Antibody recognition of a TRAM domain-containing protein

The surface covered by the binder lay across several strands and loops of a TRAM domain-containing protein from an Armatimonadota bacterium. It mixed exposed methionines and leucines with acidic and basic side chains. The binder was an antibody Fv. All structures and effects described here were computed, and none was confirmed by experiment.

Target sequence: MSYTTLNYSKGDEIDVKIDRPGLGMDEGIAHLDDNTMVVVVGAGDRVGETVHAVITGRLQTSLGDSFMASLKP

Starting design: VH: QVQLQQSGAELVRPGTSVKVSCKASGYTSTYLIIEWIKQRPGQGLEWIGVIRSKKGKTNYNEKFRVKATLTADKSSSTAYMQLSSLTSDDSAVYFCARGSGQYWGQGTLVTVSA VL: DIVMTQAAPSVPVTPGESVSISCRSSKSQYDPELGDSVFWFLQRPGQSPQVLIYRVSIRESGVPDRFSGSGSGTAFTLRISRVEAEDVGVYYCMQISQGLQTFGSGTRLEIK

Structure prediction before any mutation:
Amino acid sequence: MSYTTLNYSKGDEIDVKIDRPGLGMDEGIAHLDDNTMVVVVGAGDRVGETVHAVITGRLQTSLGDSFMASLKP
Amino acid sequence: QVQLQQSGAELVRPGTSVKVSCKASGYTSTYLIIEWIKQRPGQGLEWIGVIRSKKGKTNYNEKFRVKATLTADKSSSTAYMQLSSLTSDDSAVYFCARGSGQYWGQGTLVTVSA
Amino acid sequence: DIVMTQAAPSVPVTPGESVSISCRSSKSQYDPELGDSVFWFLQRPGQSPQVLIYRVSIRESGVPDRFSGSGSGTAFTLRISRVEAEDVGVYYCMQISQGLQTFGSGTRLEIK
């Protein structure tokens, strides 16, 4: 059912709140309204903040599908 | 154009301490997250640890937990690494980095000589 | 603690050829939620390292597409197609796990 929770494509813009740091590249971890995880490159020092980001791709792990994104200037 | 500018080379005696600085600029973030990496001459890279300025939170490679002390001054956008009880094994270039190596300082040569 | 091993300390190459550089972790650090975080860096002579690849296979902005990363579990590979003279240097892998970062031993790419 991962494809039914993924409403975004590469290039789409989102506003998300950063919940915690990720795994390098100053990643910040956020979640969309449907609880889909988004890994935002460059947002690791933005924990507790809402950021504007651009979807750059998908991230698939054994626990589910997620998105990669980067901070939009 | 994020830049990490490190302090200059140090020539120090065994048994003393040294403090290396890393000043961040061009970064619009409110807080510093700075990592430190050691490279002895002709050798590979060793991760020392990371300092996050928000709460002064650090995480260290256990090998360096006693040797290195990481601090940060948010108001000056500067991170510091202090190395204590210096020996010749501490002679190396020390880099600061951000983003797990997305950005690197130029390195600071520390030479420990009797 | 994990150990990251690059079995080849040096790899000779003729410009225009392709090469693969291997990196192996002593045990898998795959996170079921977050995946693997493996980096590849190039350190050219006299310079600071620079990131080429993060998260196993994602190229950093500005890195030519002739660099690619792959792998899973304990085995990871950097492939360089159409090697150029400017690619000479030492390549390091690095893995992030549980707040720690572990570099591989390094592989020197040399023009033969």
């Amino acid at each position: 059912m991962s494809y039914t929770t993924l409403n975004y494509s590469k290039g789409d813009e989102i506003d998300v709140k950063i919940d915690r740091p990720g795994l390098g590249m100053d990643e910040g971890i956020a979640h969309l309204d449907d609880n889909t995880m988004v890994v935002v490159v460059g947002a690791g020092d933005r924990v507790g903040e809402t950021v504007h980001a651009v979807i750059t791709g998908r991230l698939q792990t054994s626990l589910g599908d997620s998105f990669m994104a980067s901070l939009k200037p | 154009q994020v830049q990490l500018q490190q302090s200059g080379a140090e020539l120090v005696r065994p048994g003393t301490s040294v403090k290396v600085s890393c000043k961040a600029s061009g970064y619009t973030s409110t807080y510093l997250i700075i990592e430190w990496i050691k490279q002895r001459p002709g050798q590979g890279l060793e991760w020392i640890g990371v300092i996050r300025s928000k709460k002064g939170k650090t995480n260290y490679n256990e090998k360096f937990r006693v040797k290195a002390t990481l601090t940060a001054d948010k108001s000056s956008s500067t991170a510091y690494m202090q190395l204590s009880s210096l020996t010749s094994d501490d002679s190396a270039v020390y880099f600061c980095a951000r983003g797990s190596g997305q950005y690197w300082g130029q390195g600071t040569l520390v030479t420990v000589s009797a | 603690d994990i150990v990251m091993t690059q079995a080849a300390p040096s790899v000779p190459v003729t410009p225009g050829e392709s090469v693969s550089i291997s990196c192996r972790s002593s045990k898998s650090q795959y996170d079921p939620e977050l995946g693997d975080s493996v980096f590849w860096f190039l350190q050219r002579p006299g310079q600071s390292p620079q990131v080429l690849i993060y998260r196993v296979s994602i190229r950093e902005s500005g890195v030519p597409d002739r660099f690619s990363g792959s792998g899973s579990g304990t085995a990871f590979t950097l492939r360089i197609s159409r090697v150029e003279a400017e690619d000479v240097g030492v390549y390091y892998c690095m893995q992030i796990s549980q707040g720690l970062q572990t570099f591989g031993s390094g592989t020197r790419l040399e023009i033969k």

Numbering is sequential along each chain. Binder residues carry the prefix VH or VL, and the others belong to the target. Each round was compared with the baseline, the best design up to that point.

1. VL L34F enlarged a CDR-L1 leucine that rested against L23, I29 and M37. Predicted binding was reduced. The phenylalanine kept those neighbours and reached V39, but VH S29 lost its hydrogen bond to D45, and VH G99 its backbone bond to M25. The ring may have gained local contact at the expense of the fit elsewhere.

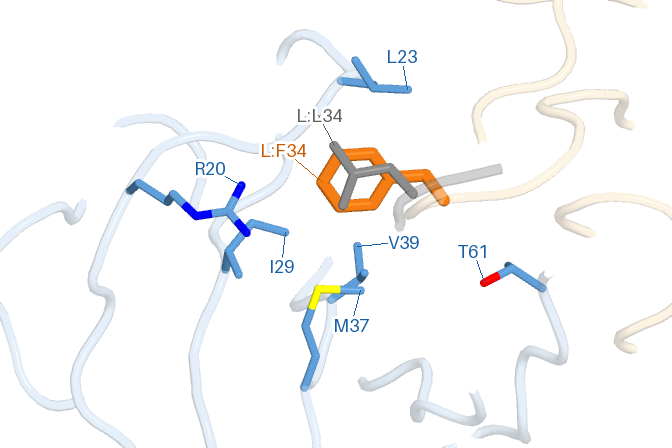
VL L34F beside L23, I29, M37 and V39, with the old side chain gray, the new one orange and target residues blue. These views use one predicted model apiece and draw its polar contacts as dashes; a bond that most other predictions lack is treated as absent in the text.

2. VH R98Q replaced a CDR-H3 arginine that formed salt bridges with D26 and D45. The variant ranked far lower, and no reliable complex was obtained. Neutral glutamine cannot form salt bridges, so this pose probably depended on a positive charge between the aspartates.

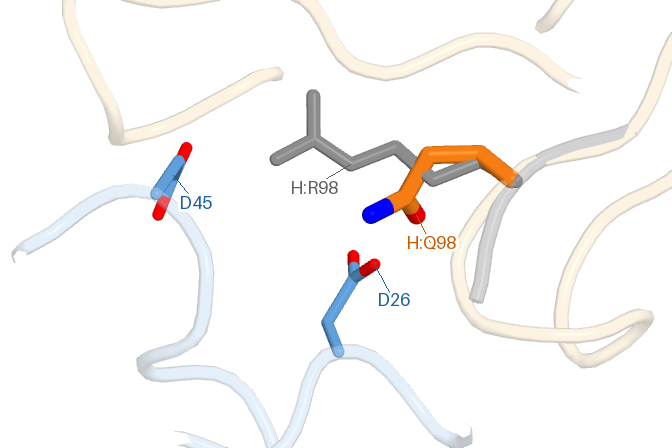
VH R98Q near D26 and D45, with the variant laid onto the earlier pose.

3. VL R55K exchanged a CDR-L2 arginine that paired with E27 and touched M68. The variant was predicted to bind more weakly. Lysine kept the salt bridge but left M68, and the binder shifted, losing hydrogen bonds to D45, M25 and S62 while VL D31 paired with R20. Charge alone apparently did not reproduce the arginine's fit.

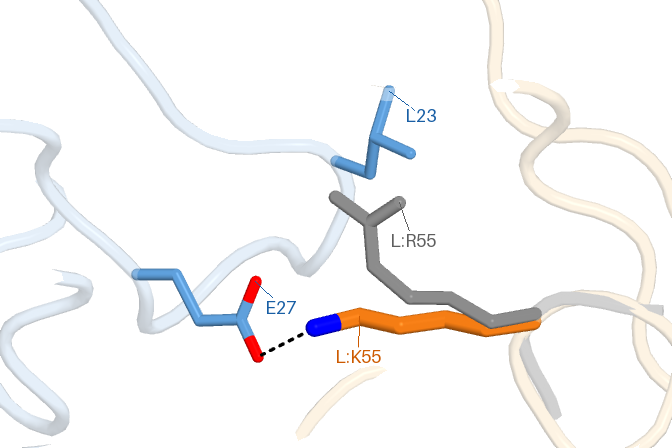
VL R55K near L23 and E27, with the old binder laid onto the new pose.

4. VH R52I altered a CDR-H2 arginine that only grazed G44. Predicted binding was greatly reduced. Isoleucine met M25 in a shifted pose, while CDR-H3 lost contacts with G24 and M25. The arginine's sparse contacts did not explain so large an effect, although its charge may have suited the nearby D45.

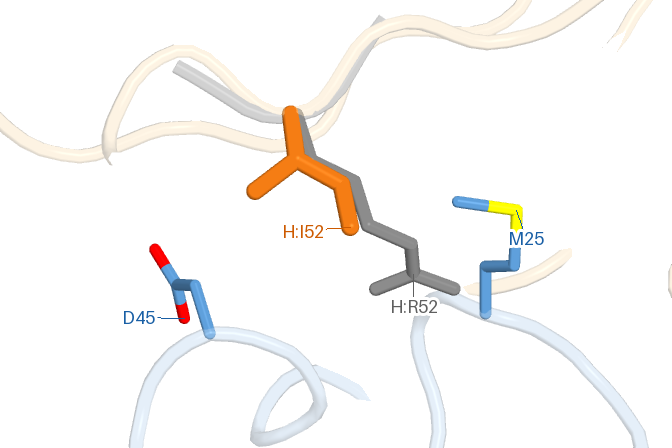
VH R52I near M25 and D45, with the old binder laid onto the new pose.

5. VH S100N changed a CDR-H3 serine lying against G24. Predicted binding was essentially unchanged, and the serine was retained. Asparagine hydrogen-bonded to E27, but the binder moved and gave up other interactions, including the salt bridge from VH R98 to D26. Gains and losses seemed to cancel.

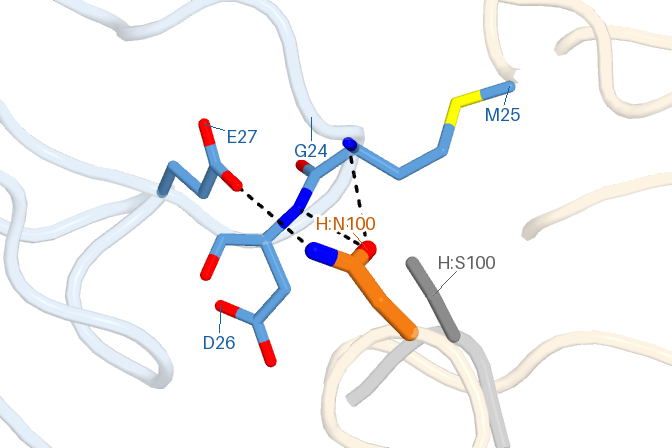
VH S100N near G24, M25, D26 and E27, with the old binder laid onto the new pose.

6. VH K54F and VH Q102M replaced a lysine at the edge of V47 and a glutamine in contact with M25. The pair ranked far lower and could not be placed on the target with confidence. Both substitutions made polar positions hydrophobic, and either or both could have been responsible.

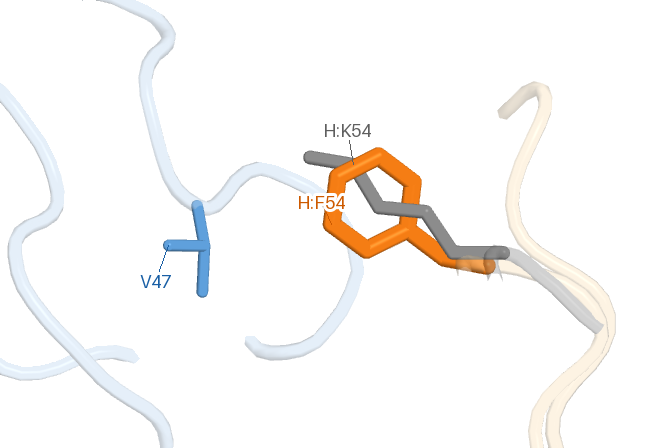
VH K54F near V47, with the variant laid onto the earlier pose.

7. VH I33P and VL Y54I changed a CDR-H1 isoleucine against D45 and a framework tyrosine against M25. Predicted binding fell sharply, leaving no dependable binding geometry. Proline may have distorted the backbone, or the aromatic ring may have been needed; the round did not separate these possibilities.

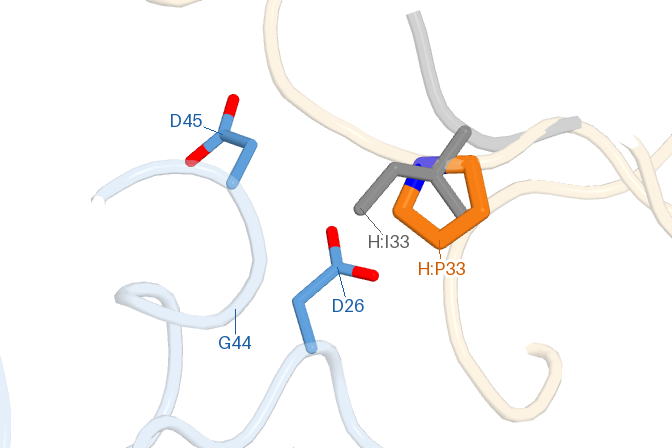
VH I33P near D26, G44 and D45, with the variant laid onto the earlier pose.

8. VL L34E put an acidic residue in place of the leucine that touched L23, I29 and M37. Predicted binding was improved, and the variant became the baseline. Glutamate kept those contacts, added G22 and hydrogen-bonded to the backbone of L23, despite the like charge of E27 nearby. VH Y31 gained a hydrogen bond to E49, though VH R98 lost its pairing with D26. Glutamate probably suited the site by combining a nonpolar stem with a polar tip, which both leucine and phenylalanine lacked.

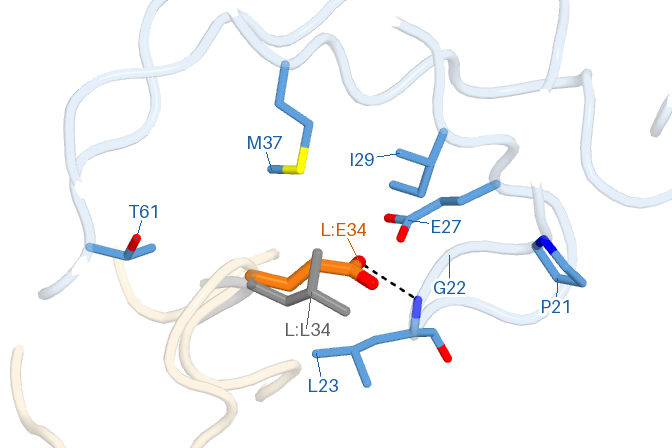
VL L34E among G22, L23, E27, I29 and M37.

9. VH Y31K and VL Q101Y replaced a tyrosine that touched D45 and R46 and hydrogen-bonded to E49, and a CDR-L3 glutamine against M25. The variant ranked lower. The lysine formed a salt bridge with E49, and the new tyrosine bonded to the M25 backbone. However, the old ring's contacts disappeared, as did the bonds from VH K54 to D45 and E49. The new lysine may simply have displaced an existing partner of E49.

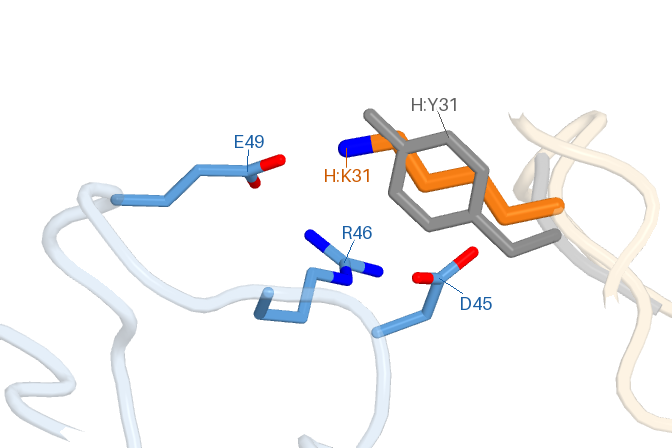
VH Y31K near D45, R46 and E49.

10. VL E34D and VL I58T shortened the glutamate bonded to the L23 backbone and made an isoleucine against M68 smaller and more polar. The pair was predicted to bind far more weakly, and its placement was uncertain. Aspartate may have been too short to reach the backbone, and threonine may have covered M68 poorly, but neither was tested alone.

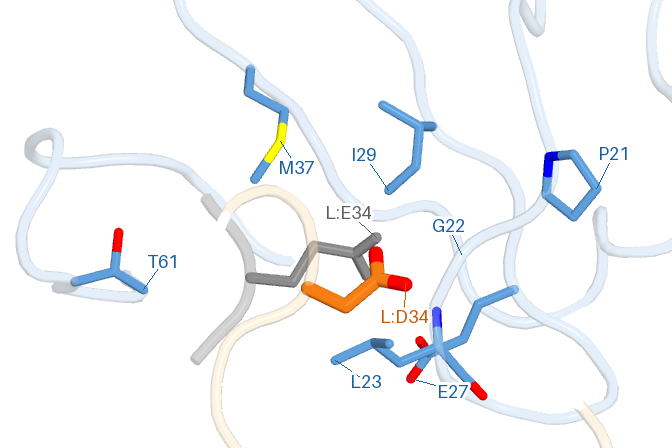
VL E34D near L23, E27, I29 and M37, with the variant laid onto the earlier pose.

11. VL I58F and VL Q101G enlarged the isoleucine against M68 and removed the glutamine side chain against M25. The variant ranked higher, and both substitutions were carried forward. Phenylalanine spread across G57, L59 and M68, while glycine scarcely reached M25, which gained VH V50 as a neighbour. Broader nonpolar coverage plausibly outweighed lost bonds to E49, although extra room around M25 could also have contributed.

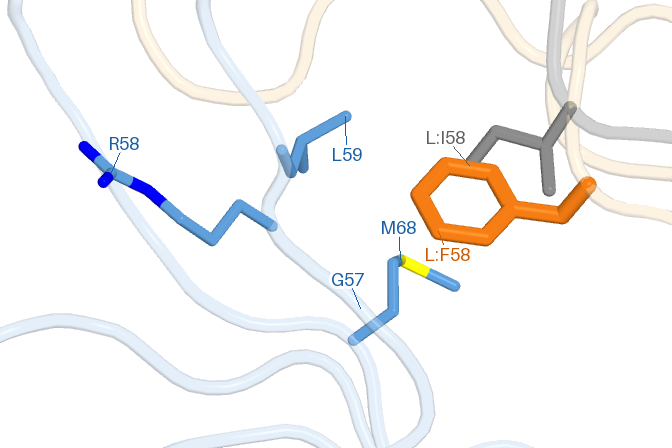
VL I58F beside G57, R58, L59 and M68.

12. VH G101Y and VL S37V changed a CDR-H3 glycine with no lasting target contact and a CDR-L1 serine against L23. The variant was predicted to bind more tightly and became the baseline. Valine touched both L23 and G24, the new tyrosine brushed M25, and VL Y54 gained a hydrogen bond to T56. A small hydrophobic group may have fitted this loop better than serine, but the benefit could be assigned only to the pair.

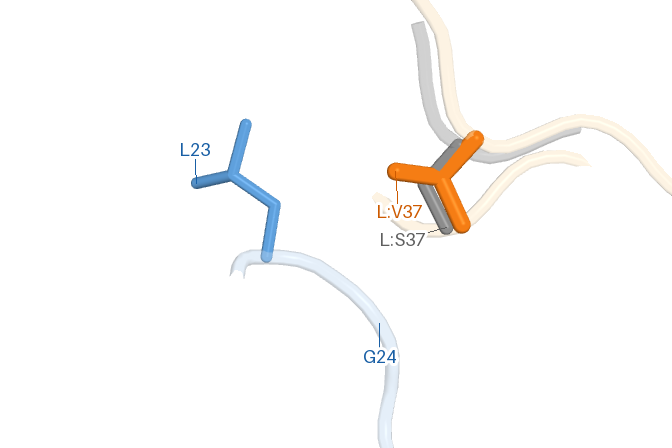
VL S37V beside L23 and G24.

13. VH S29M and VL E33A replaced a serine in marginal contact with R46 and a glutamate that paired with R20, touched M37 and bonded through its backbone to T61. Predicted binding was about the same, and the baseline stood. Methionine found no stable partner, and alanine kept only the backbone bond. The glutamate side chain thus appeared dispensable, perhaps because VL E34 also paired with R20 in this baseline.

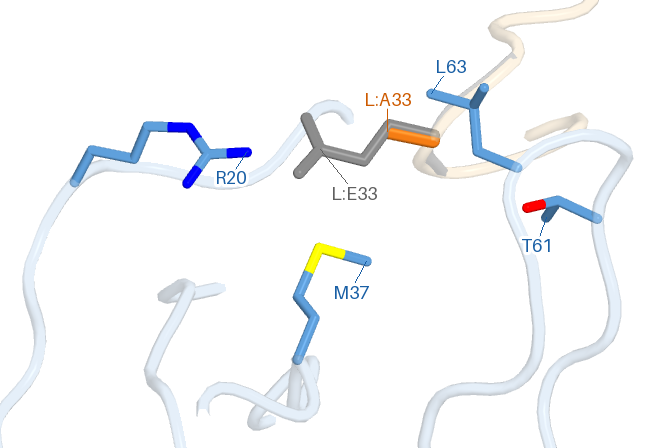
VL E33A near R20, M37, T61 and L63.

14. VH S29E and VL R55H changed the same serine near R46 and the arginine that engaged E27 and M68. The variant ranked level with the baseline and was not adopted. Glutamate formed a salt bridge with R46, and histidine hydrogen-bonded to E27 while still touching M68. CDR-L1 lost contacts with M37 and G24. Histidine may have been an adequate replacement, or the new salt bridge may have masked a cost.

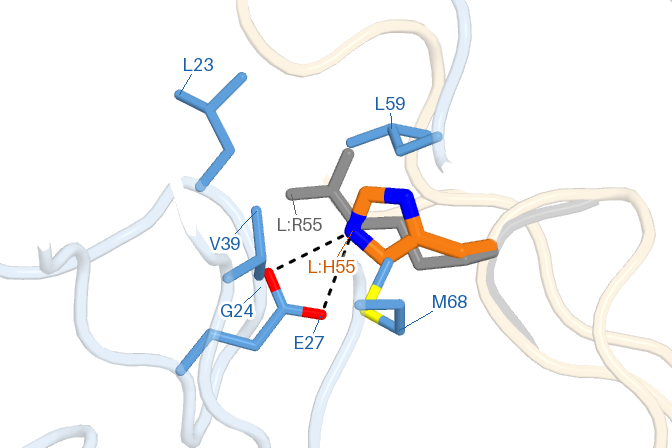
VL R55H near E27, V39, L59 and M68.

15. VH G99F and VH S100N enlarged CDR-H3 residues that lightly touched M25 and D26, and D26 and V41, respectively. Predicted binding was effectively unchanged, so neither was kept. Phenylalanine reached G42, L71 and P73, and asparagine settled against V41. These contacts at the rim apparently added little, or were offset by the cost of replacing a flexible glycine.

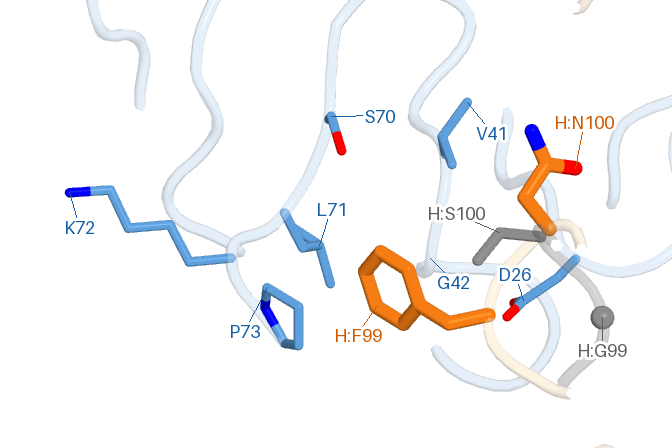
VH G99F and VH S100N near D26, V41, G42, L71 and P73, with the old binder laid onto the new pose.

16. VL R55K was tested again on the newer baseline, where the arginine still engaged E27 and M68. Predicted binding was reduced. Lysine kept both interactions this time, and VH gained contacts with P73 and G44, so the contacts did not explain the decline. A flat side-chain tip, shared by arginine and histidine, may have suited the site better.

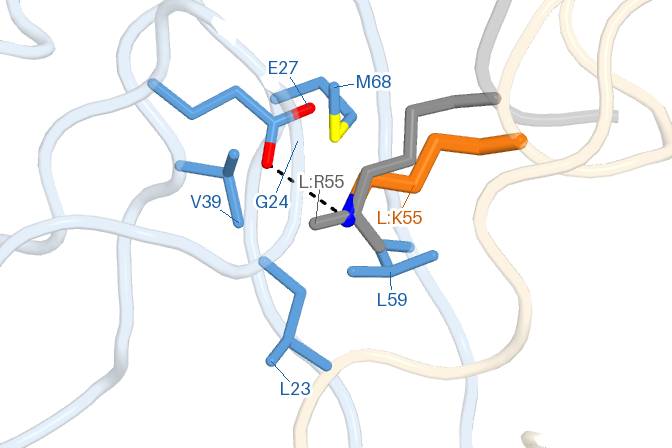
VL R55K near E27, V39, L59 and M68.

The best design was that of round 12, carrying VH G101Y, VL L34E, VL S37V, VL I58F and VL Q101G. It ranked far higher than the starting design, and its interface was predicted with confidence.

Final design: VH: QVQLQQSGAELVRPGTSVKVSCKASGYTSTYLIIEWIKQRPGQGLEWIGVIRSKKGKTNYNEKFRVKATLTADKSSSTAYMQLSSLTSDDSAVYFCARGSYQYWGQGTLVTVSA VL: DIVMTQAAPSVPVTPGESVSISCRSSKSQYDPEEGDVVFWFLQRPGQSPQVLIYRVSFRESGVPDRFSGSGSGTAFTLRISRVEAEDVGVYYCMQISQGLGTFGSGTRLEIK

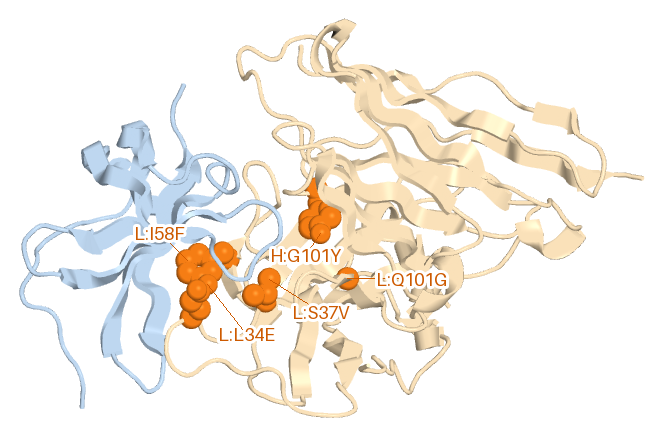
The final complex, with the target pale blue, the binder pale orange and side chains that differ from the start as orange spheres.

On this target, the predictions favored close coverage of the loop from G22 to M25 and the strands beside it. VL position 34 did best with glutamate, long enough to lie along I29 and M37 and able to bond to the L23 backbone. Valine at VL 37 against L23 and phenylalanine at VL 58 over L59 and M68 were favored, each together with a second substitution. Arginine at VL 55 suited E27, and the CDR-L1 backbone held T61 and L63.

Near D26 and D45, the predictions favored keeping VH R52, which finally paired with D45, and VH R98, although the latter was tested only in the starting pose. They also supported retaining VH Y31, VH I33, VH K54 and VL Y54, on the weaker evidence of paired substitutions. The choices to avoid were uncharged replacements for those VH arginines, lysine at VL 55, phenylalanine at VL 34, and shortening VL 34 and VL 58 together. Extra contacts at the rim, near R46 or P73, brought no net predicted gain.